Nanobody design against nitrogen fixation protein NifT

The target is nitrogen fixation protein NifT from Pseudomonadota.

Target sequence: MPEVILRRNAQGTLLCYVAKRDLEAAVVAMEHDAEDRWGGTLSLANGERFFIEPRSSRPALPVTLRANKV

Starting nanobody, numbered sequentially along the chain: QVQLQESGGGLVAAGGSLRLSCAASGNVSDIAMMGWYRQAPGKERELVASILGTRIAVYADSVKGRFTISRDNAKNTVYLAMASLKPEDTAVYYCAAVDEDDFDFGNWEYPRFDYWGQGTQVTVSS

Modelled complex:
């Protein structure tokens, strides 16, 4: 199960680092991005998509999560 | 089973630049993170910079904007480019590494390292 690190850079861009591939790309869309529901499918600028388990609140960044490529 | 060898230290005038290198050998295919520490006389060893893979770098506040860490996985080498050097940067600089099996990706901002180099002296004259 791959792990990803979500973080914001100095410009405020949300980035997704994929540990096993040494690859980082901007997150261009997230299925749920609300105060009371966060996560689901992430769409990356490189065209790849990952699923992270939705949760009931937005986590502090940076955060390390398990993710499945979809 | 990783050996680390630093090079590039020396004497440099304040305001000058140096580039440190650290070559890893042995079982290097699984190194998750590499970093640089320094220890001045009478002080504790402190983290200067670390890099996860080739992408995510963290710096001590005292060196931000002046130092740049980079890593070349093809050469199994980490670099520390040091610019605008100050006398306070005088120290022995140590390379460090941790492999993937021992690395906690959930705590990557505060890494612990298992492998250490022997150190290279950097002296910045006023």
């Amino acid at each position: 199960m791959p792990e990803v690190i979500l973080r914001r850079n100095a410009q405020g861009t949300l980035l997704c680092y994929v540990a096993k591939r040494d690859l980082e790309a901007a997150v261009v869309a997230m299925e749920h991005d609300a105060e009371d529901r966060w996560g689901g499918t992430l769409s990356l600028a490189n065209g790849e998509r990952f699923f992270i388990e939705p949760r009931s609140s937005r986590p502090a960044l940076p955060v390390t999560l398990r993710a499945n490529k979809v | 089973q990783v050996q680390l060898q630093e090079s590039g230290g020396g004497l440099v005038a304040a305001g000058g630049s140096l580039r440190l290198s650290c070559a890893a050998s042995g079982n290097v295919s699984d190194i998750a993170m590499m970093g640089w520490y320094r220890q001045a006389p009478g002080k504790e060893r402190e983290l200067v910079a670390s890099i996860l893979g080739t992408r995510i770098a963290v710096y001590a506040d005292s060196v931000k904007g002046r130092f740049t860490i980079s890593r070349d996985n093809a050469k199994n080498t980490v670099y520390l480019a040091m610019a605008s050097l100050k006398p306070e940067d005088t120290a022995v600089y140590y390379c460090a590494a941790v492999d993937e099996d021992d690395f906690d990706f959930g705590n990557w901002e505060y890494p612990r390292f298992d492998y250490w180099g022997q150190g290279t002296q950097v002296t910045v004259s006023s």

All structures and binding outcomes described here come from computation, and none has been measured.

The first mutant is L52I/F105N, and the modelled interface deteriorates. In the baseline, the nanobody's L52 in CDR2 rests against target Y17, while its F105 in CDR3 lies on target A19 and makes a backbone hydrogen bond to target T64. The mutant has no reliable placement on NifT. Both hydrophobic contacts change together, so neither mutation can be singled out.

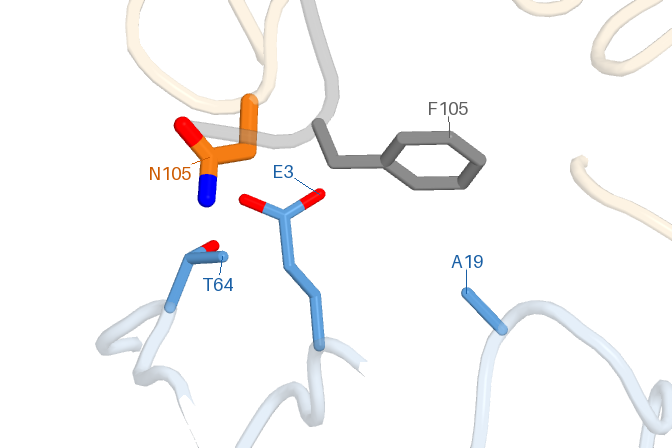
F105N overlaid on the baseline pose, with the old side chain gray, the new one orange and target E3, A19 and T64 blue. Dashes in these pictures mark polar contacts in a single prediction; the description keeps to bonds found in a majority of the models.

With L52I alone, the modelled interface also deteriorates, and the pose is uncertain. Isoleucine is as large and hydrophobic as leucine but branches closer to the backbone, which suggests that the fit against target Y17 depends on shape.

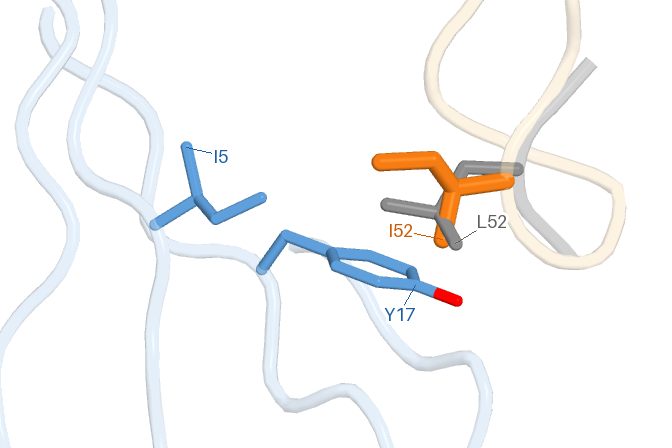
L52I beside target I5 and Y17.

F105R/G106L makes the modelled interface deteriorate. It replaces the ring on target A19 with a flexible, charged chain and adds bulk to a glycine that only grazes target T64. No dependable pose emerges to show which change matters.

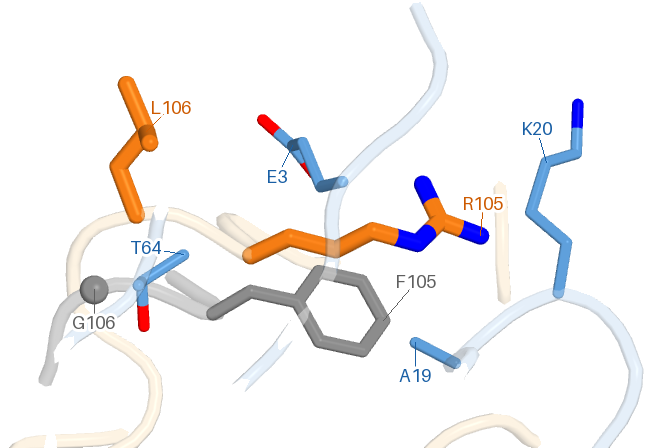
F105R/G106L with target E3, A19, K20 and T64.

For G53R/F105R, the modelled interface deteriorates. The nanobody's G53 sits in CDR2, just within reach of target Y17 and D22. An arginine there might pair with the aspartate, but no convincing complex forms. Crowding at 53 and loss of the ring at 105 are both possible causes.

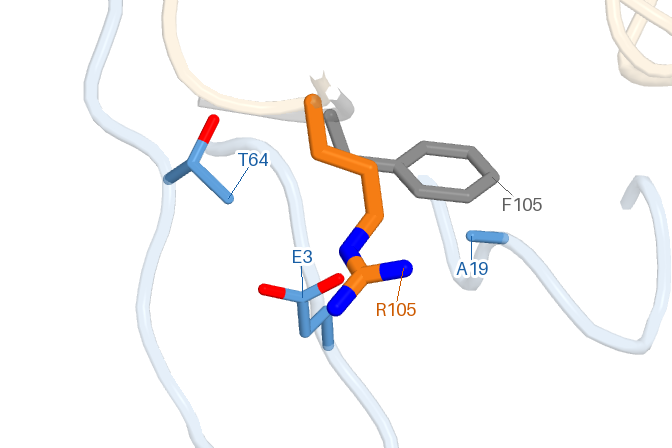
F105R overlaid on the baseline pose, near target E3, A19 and T64.

The modelled interface deteriorates with G53D/T54I, leaving the binding mode unresolved. The nanobody's T54 lies against target D22 and hydrogen bonds to it through both backbone and side chain. Isoleucine lacks the hydroxyl, and aspartate at 53 would bring like charges together, so either could disturb this site.

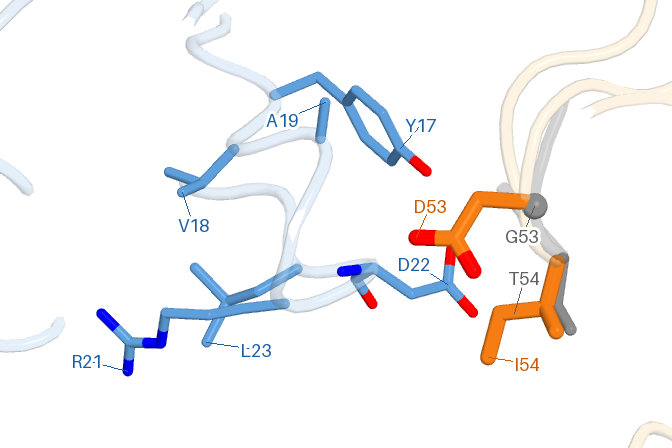
G53D/T54I overlaid on the baseline pose, near target Y17, A19, R21 and D22.

Under L52S the modelled interface deteriorates, and the nanobody cannot be placed with confidence. Serine offers little nonpolar surface to the ring of target Y17. Together with the isoleucine result, this suggests that both the bulk and the shape of leucine count.

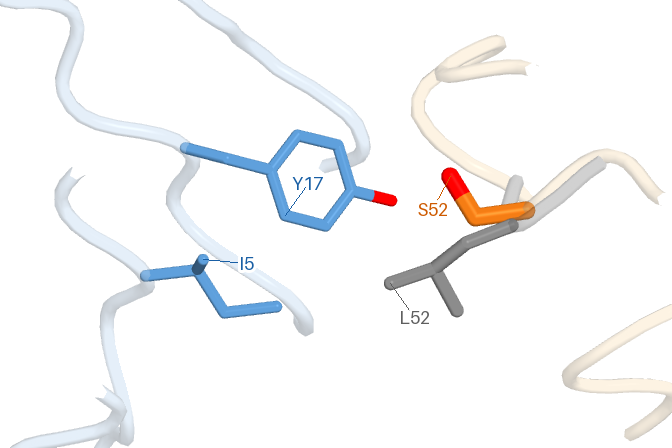
L52S overlaid on the baseline pose, beside target I5 and Y17.

Next is L52R/F105Y, whose modelled interface deteriorates. It puts a charge against target Y17 and adds a hydroxyl to the ring over target A19, and yields no trustworthy pose. Since changing L52 can do this unaided, the result says little about tyrosine at 105.

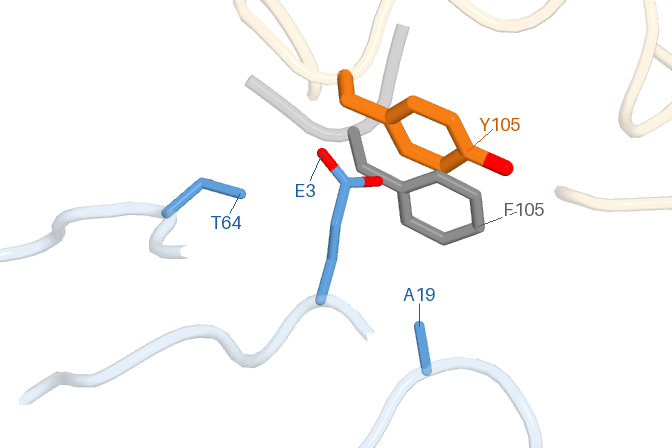
F105Y overlaid on the baseline pose, near target E3, A19 and T64.

With R55H, the modelled interface improves. Arginine at this CDR2 position lies along target Y17 and D22 and hydrogen bonds to the D22 backbone. Histidine gives up that bond but touches both residues and target E24 as well. The nanobody's I56 also gains target I5, and its framework residue N73 gains a hydrogen bond to target D22. The compact ring may let the loop settle more closely. R55H becomes the baseline.

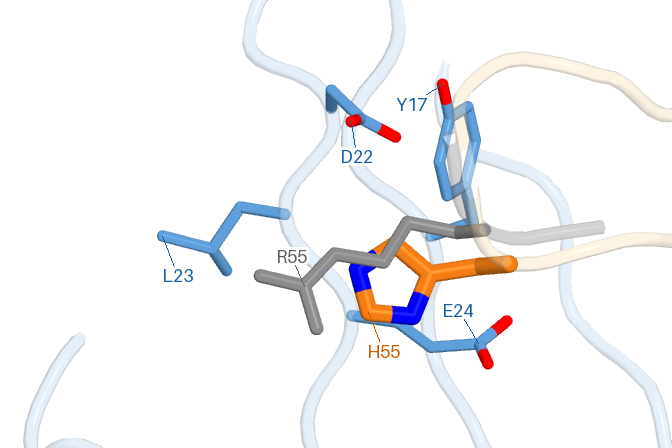
R55H with target Y17, D22, L23 and E24.

L52M/E109D causes the modelled interface to deteriorate sharply, with no credible pose. Methionine replaces the branched leucine on target Y17, while aspartate shortens a CDR3 side chain that only brushes target P62. Earlier results make position 52 the likelier cause, though this pair cannot prove it.

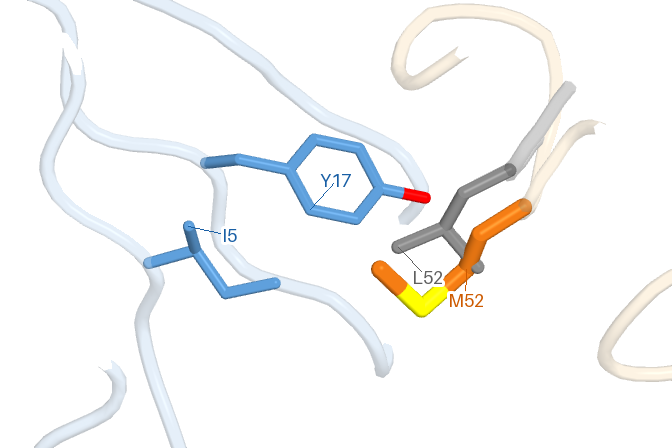
L52M beside target I5 and Y17.

On its own, G53L makes the modelled interface deteriorate greatly and leaves the pose in doubt. Glycine makes little contact with target Y17 and D22, yet this is apparently not space to fill. The loop may need the close approach or backbone freedom that glycine allows.

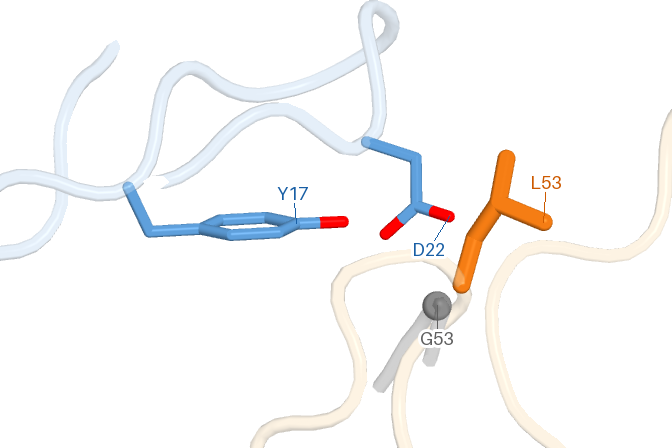
G53L overlaid on the baseline pose, near target Y17 and D22.

For T54E/H55N, the modelled interface deteriorates severely, and no firm placement is found. Glutamate puts a negative charge where threonine hydrogen bonds to target D22, and asparagine removes the ring lying across target Y17, D22 and E24. Repulsion and lost packing are both plausible.

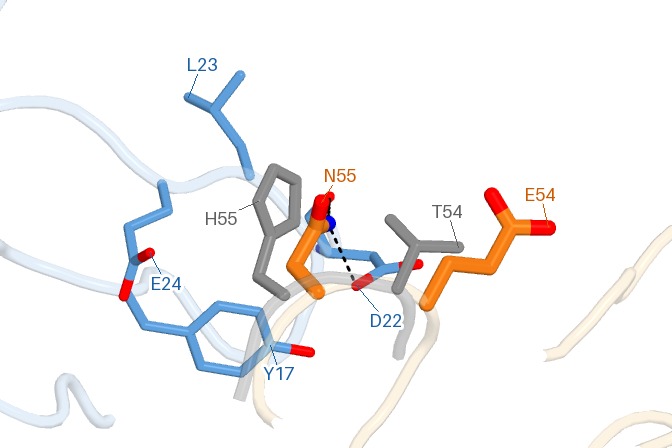
T54E/H55N with target Y17, D22, L23 and E24.

With E100N/G106Y in CDR3, the modelled interface improves greatly. The nanobody's E100 hardly reaches target K20, whereas asparagine lies against it. At 106, a glancing contact with target T64 becomes a tyrosine resting on target E3 and T64, plausibly covering strand surface that glycine leaves bare. Neither mutation is tested alone, so the gain belongs to the pair, and both join the baseline.

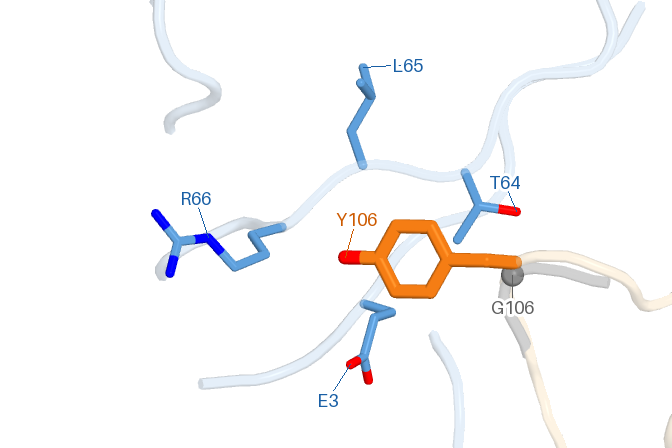
G106Y with target E3, T64, L65 and R66.

The modelled interface deteriorates steeply with G53S/D101Y, which has no well-defined pose. Serine adds a small side chain near target Y17 and D22, and tyrosine replaces a CDR3 aspartate at the fringe of target K20. The outcome fits a need for glycine at 53, but the added bulk or lost charge at 101 could also contribute.

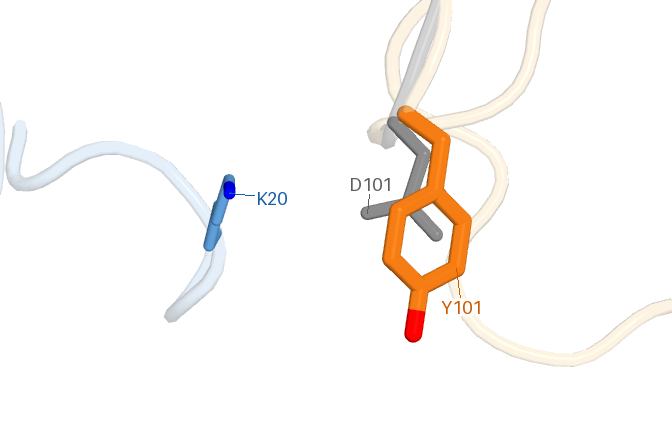
D101Y overlaid on the baseline pose, near target K20.

R112E leaves the modelled interface essentially unchanged. Neither residue at this CDR3 position makes lasting contact with NifT, which probably explains why a charge reversal is tolerated. The baseline keeps arginine.

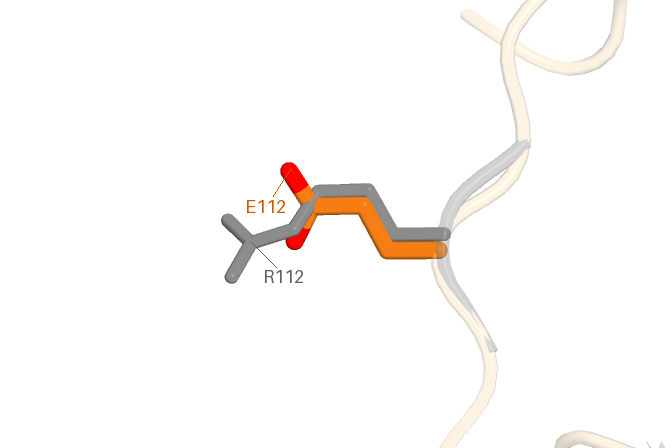
R112E, with no target residue close enough to draw.

With D99S/Y110N, the modelled interface stays about the same. Both CDR3 positions lack persistent contact with the target before and after mutation, so their side chains seem to matter little here. The pair is not carried forward.

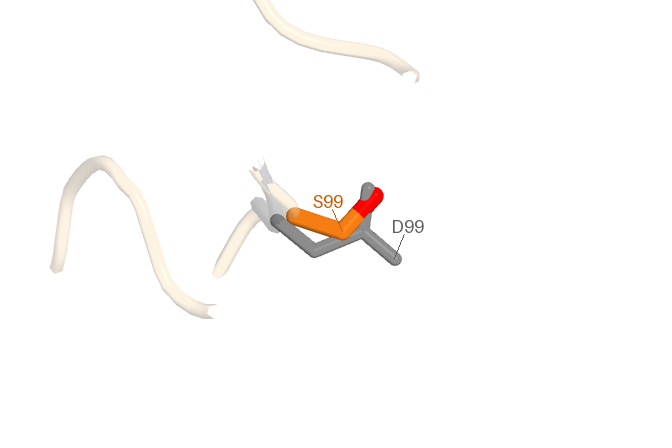
D99S, with no target residue near enough to show.

I56L/N100R makes the modelled interface deteriorate. Leucine keeps the isoleucine's contacts with target I5, R7 and Y17, but arginine at 100 leaves target K20 and only skims target A19. The nanobody also loses a backbone hydrogen bond from H55 to target R7, and the contact between its F105 and target K20. Repulsion between arginine and lysine is a reasonable guess, although leucine could also shift CDR2.

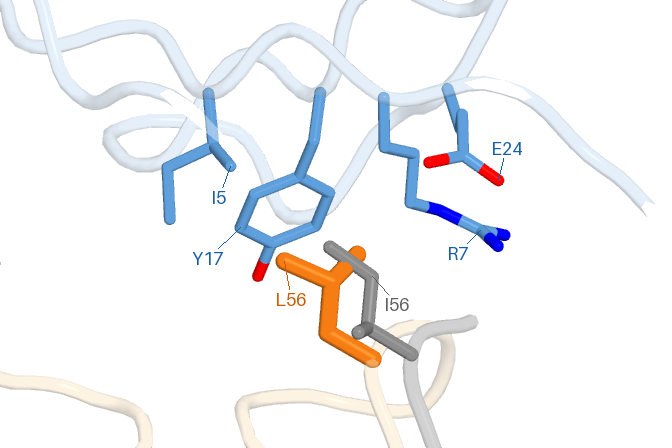
I56L with target I5, R7, Y17 and E24.

With F105Y/Y110N, the modelled interface improves. Tyrosine keeps the phenylalanine's contacts with target A19 and K20 and its backbone hydrogen bond to target T64, and adds a hydrogen bond to the K20 backbone. The nanobody's H55 also gains target L23. Position 110 remains out of steady contact, and Y110N was part of a neutral pair earlier, so the new hydroxyl is the likelier source of the gain, though it is not isolated. Both mutations are kept.

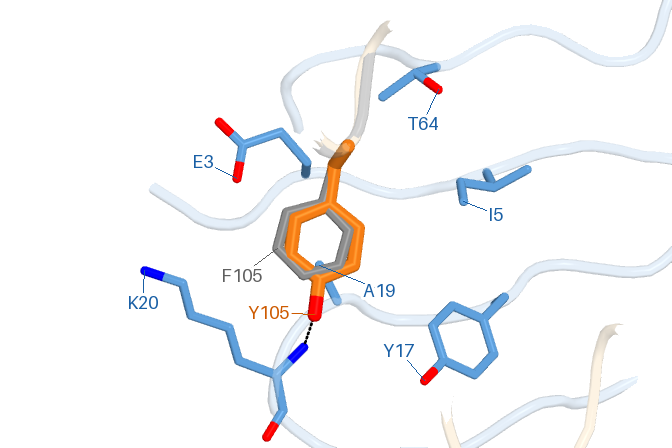
F105Y with target E3, I5, Y17, A19, K20 and T64.

The best design overall carries R55H/E100N/F105Y/G106Y/Y110N. Its modelled interface is confidently placed and much improved over that of the starting nanobody.

Final sequence: QVQLQESGGGLVAAGGSLRLSCAASGNVSDIAMMGWYRQAPGKERELVASILGTHIAVYADSVKGRFTISRDNAKNTVYLAMASLKPEDTAVYYCAAVDNDDFDYYNWENPRFDYWGQGTQVTVSS

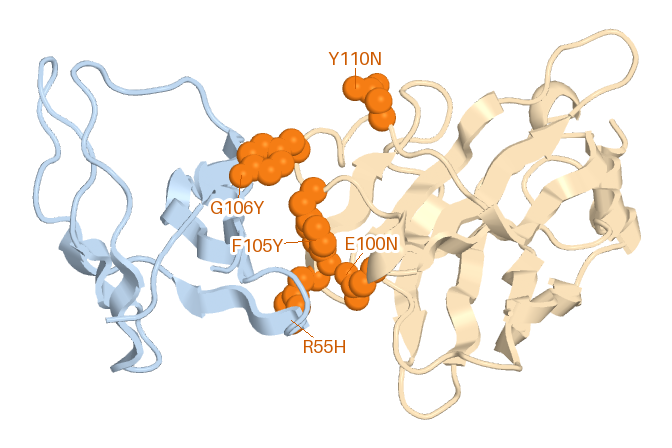
The final complex, with the target pale blue, the nanobody pale orange and side chains that differ from the start as orange spheres.

The predictions favor a binder that covers target Y17 and supplies hydrogen bonds to target D22. In CDR2, that means leucine at 52 against Y17, glycine at 53, threonine at 54 bonding to D22, histidine at 55 across Y17 and D22 through E24, and isoleucine at 56 over I5, R7 and Y17. The nanobody's framework N73 gives D22 another partner.

In CDR3, the predictions favor aromatic side chains and a small neutral amide: tyrosine at 105 on target A19 and K20, tyrosine at 106 on target E3 and T64, and asparagine at 100 against target K20. The nanobody's W108, never varied, covers target I5 and P62, while its positions 99, 110 and 112 appear tolerant.

Replacing the nanobody's L52 or G53 is best avoided, since every mutant that does so has a poorer modelled interface. On weaker evidence from paired mutations, the predictions also disfavor acidic residues beside target D22, arginine beside target K20, and removal of the ring at nanobody position 105.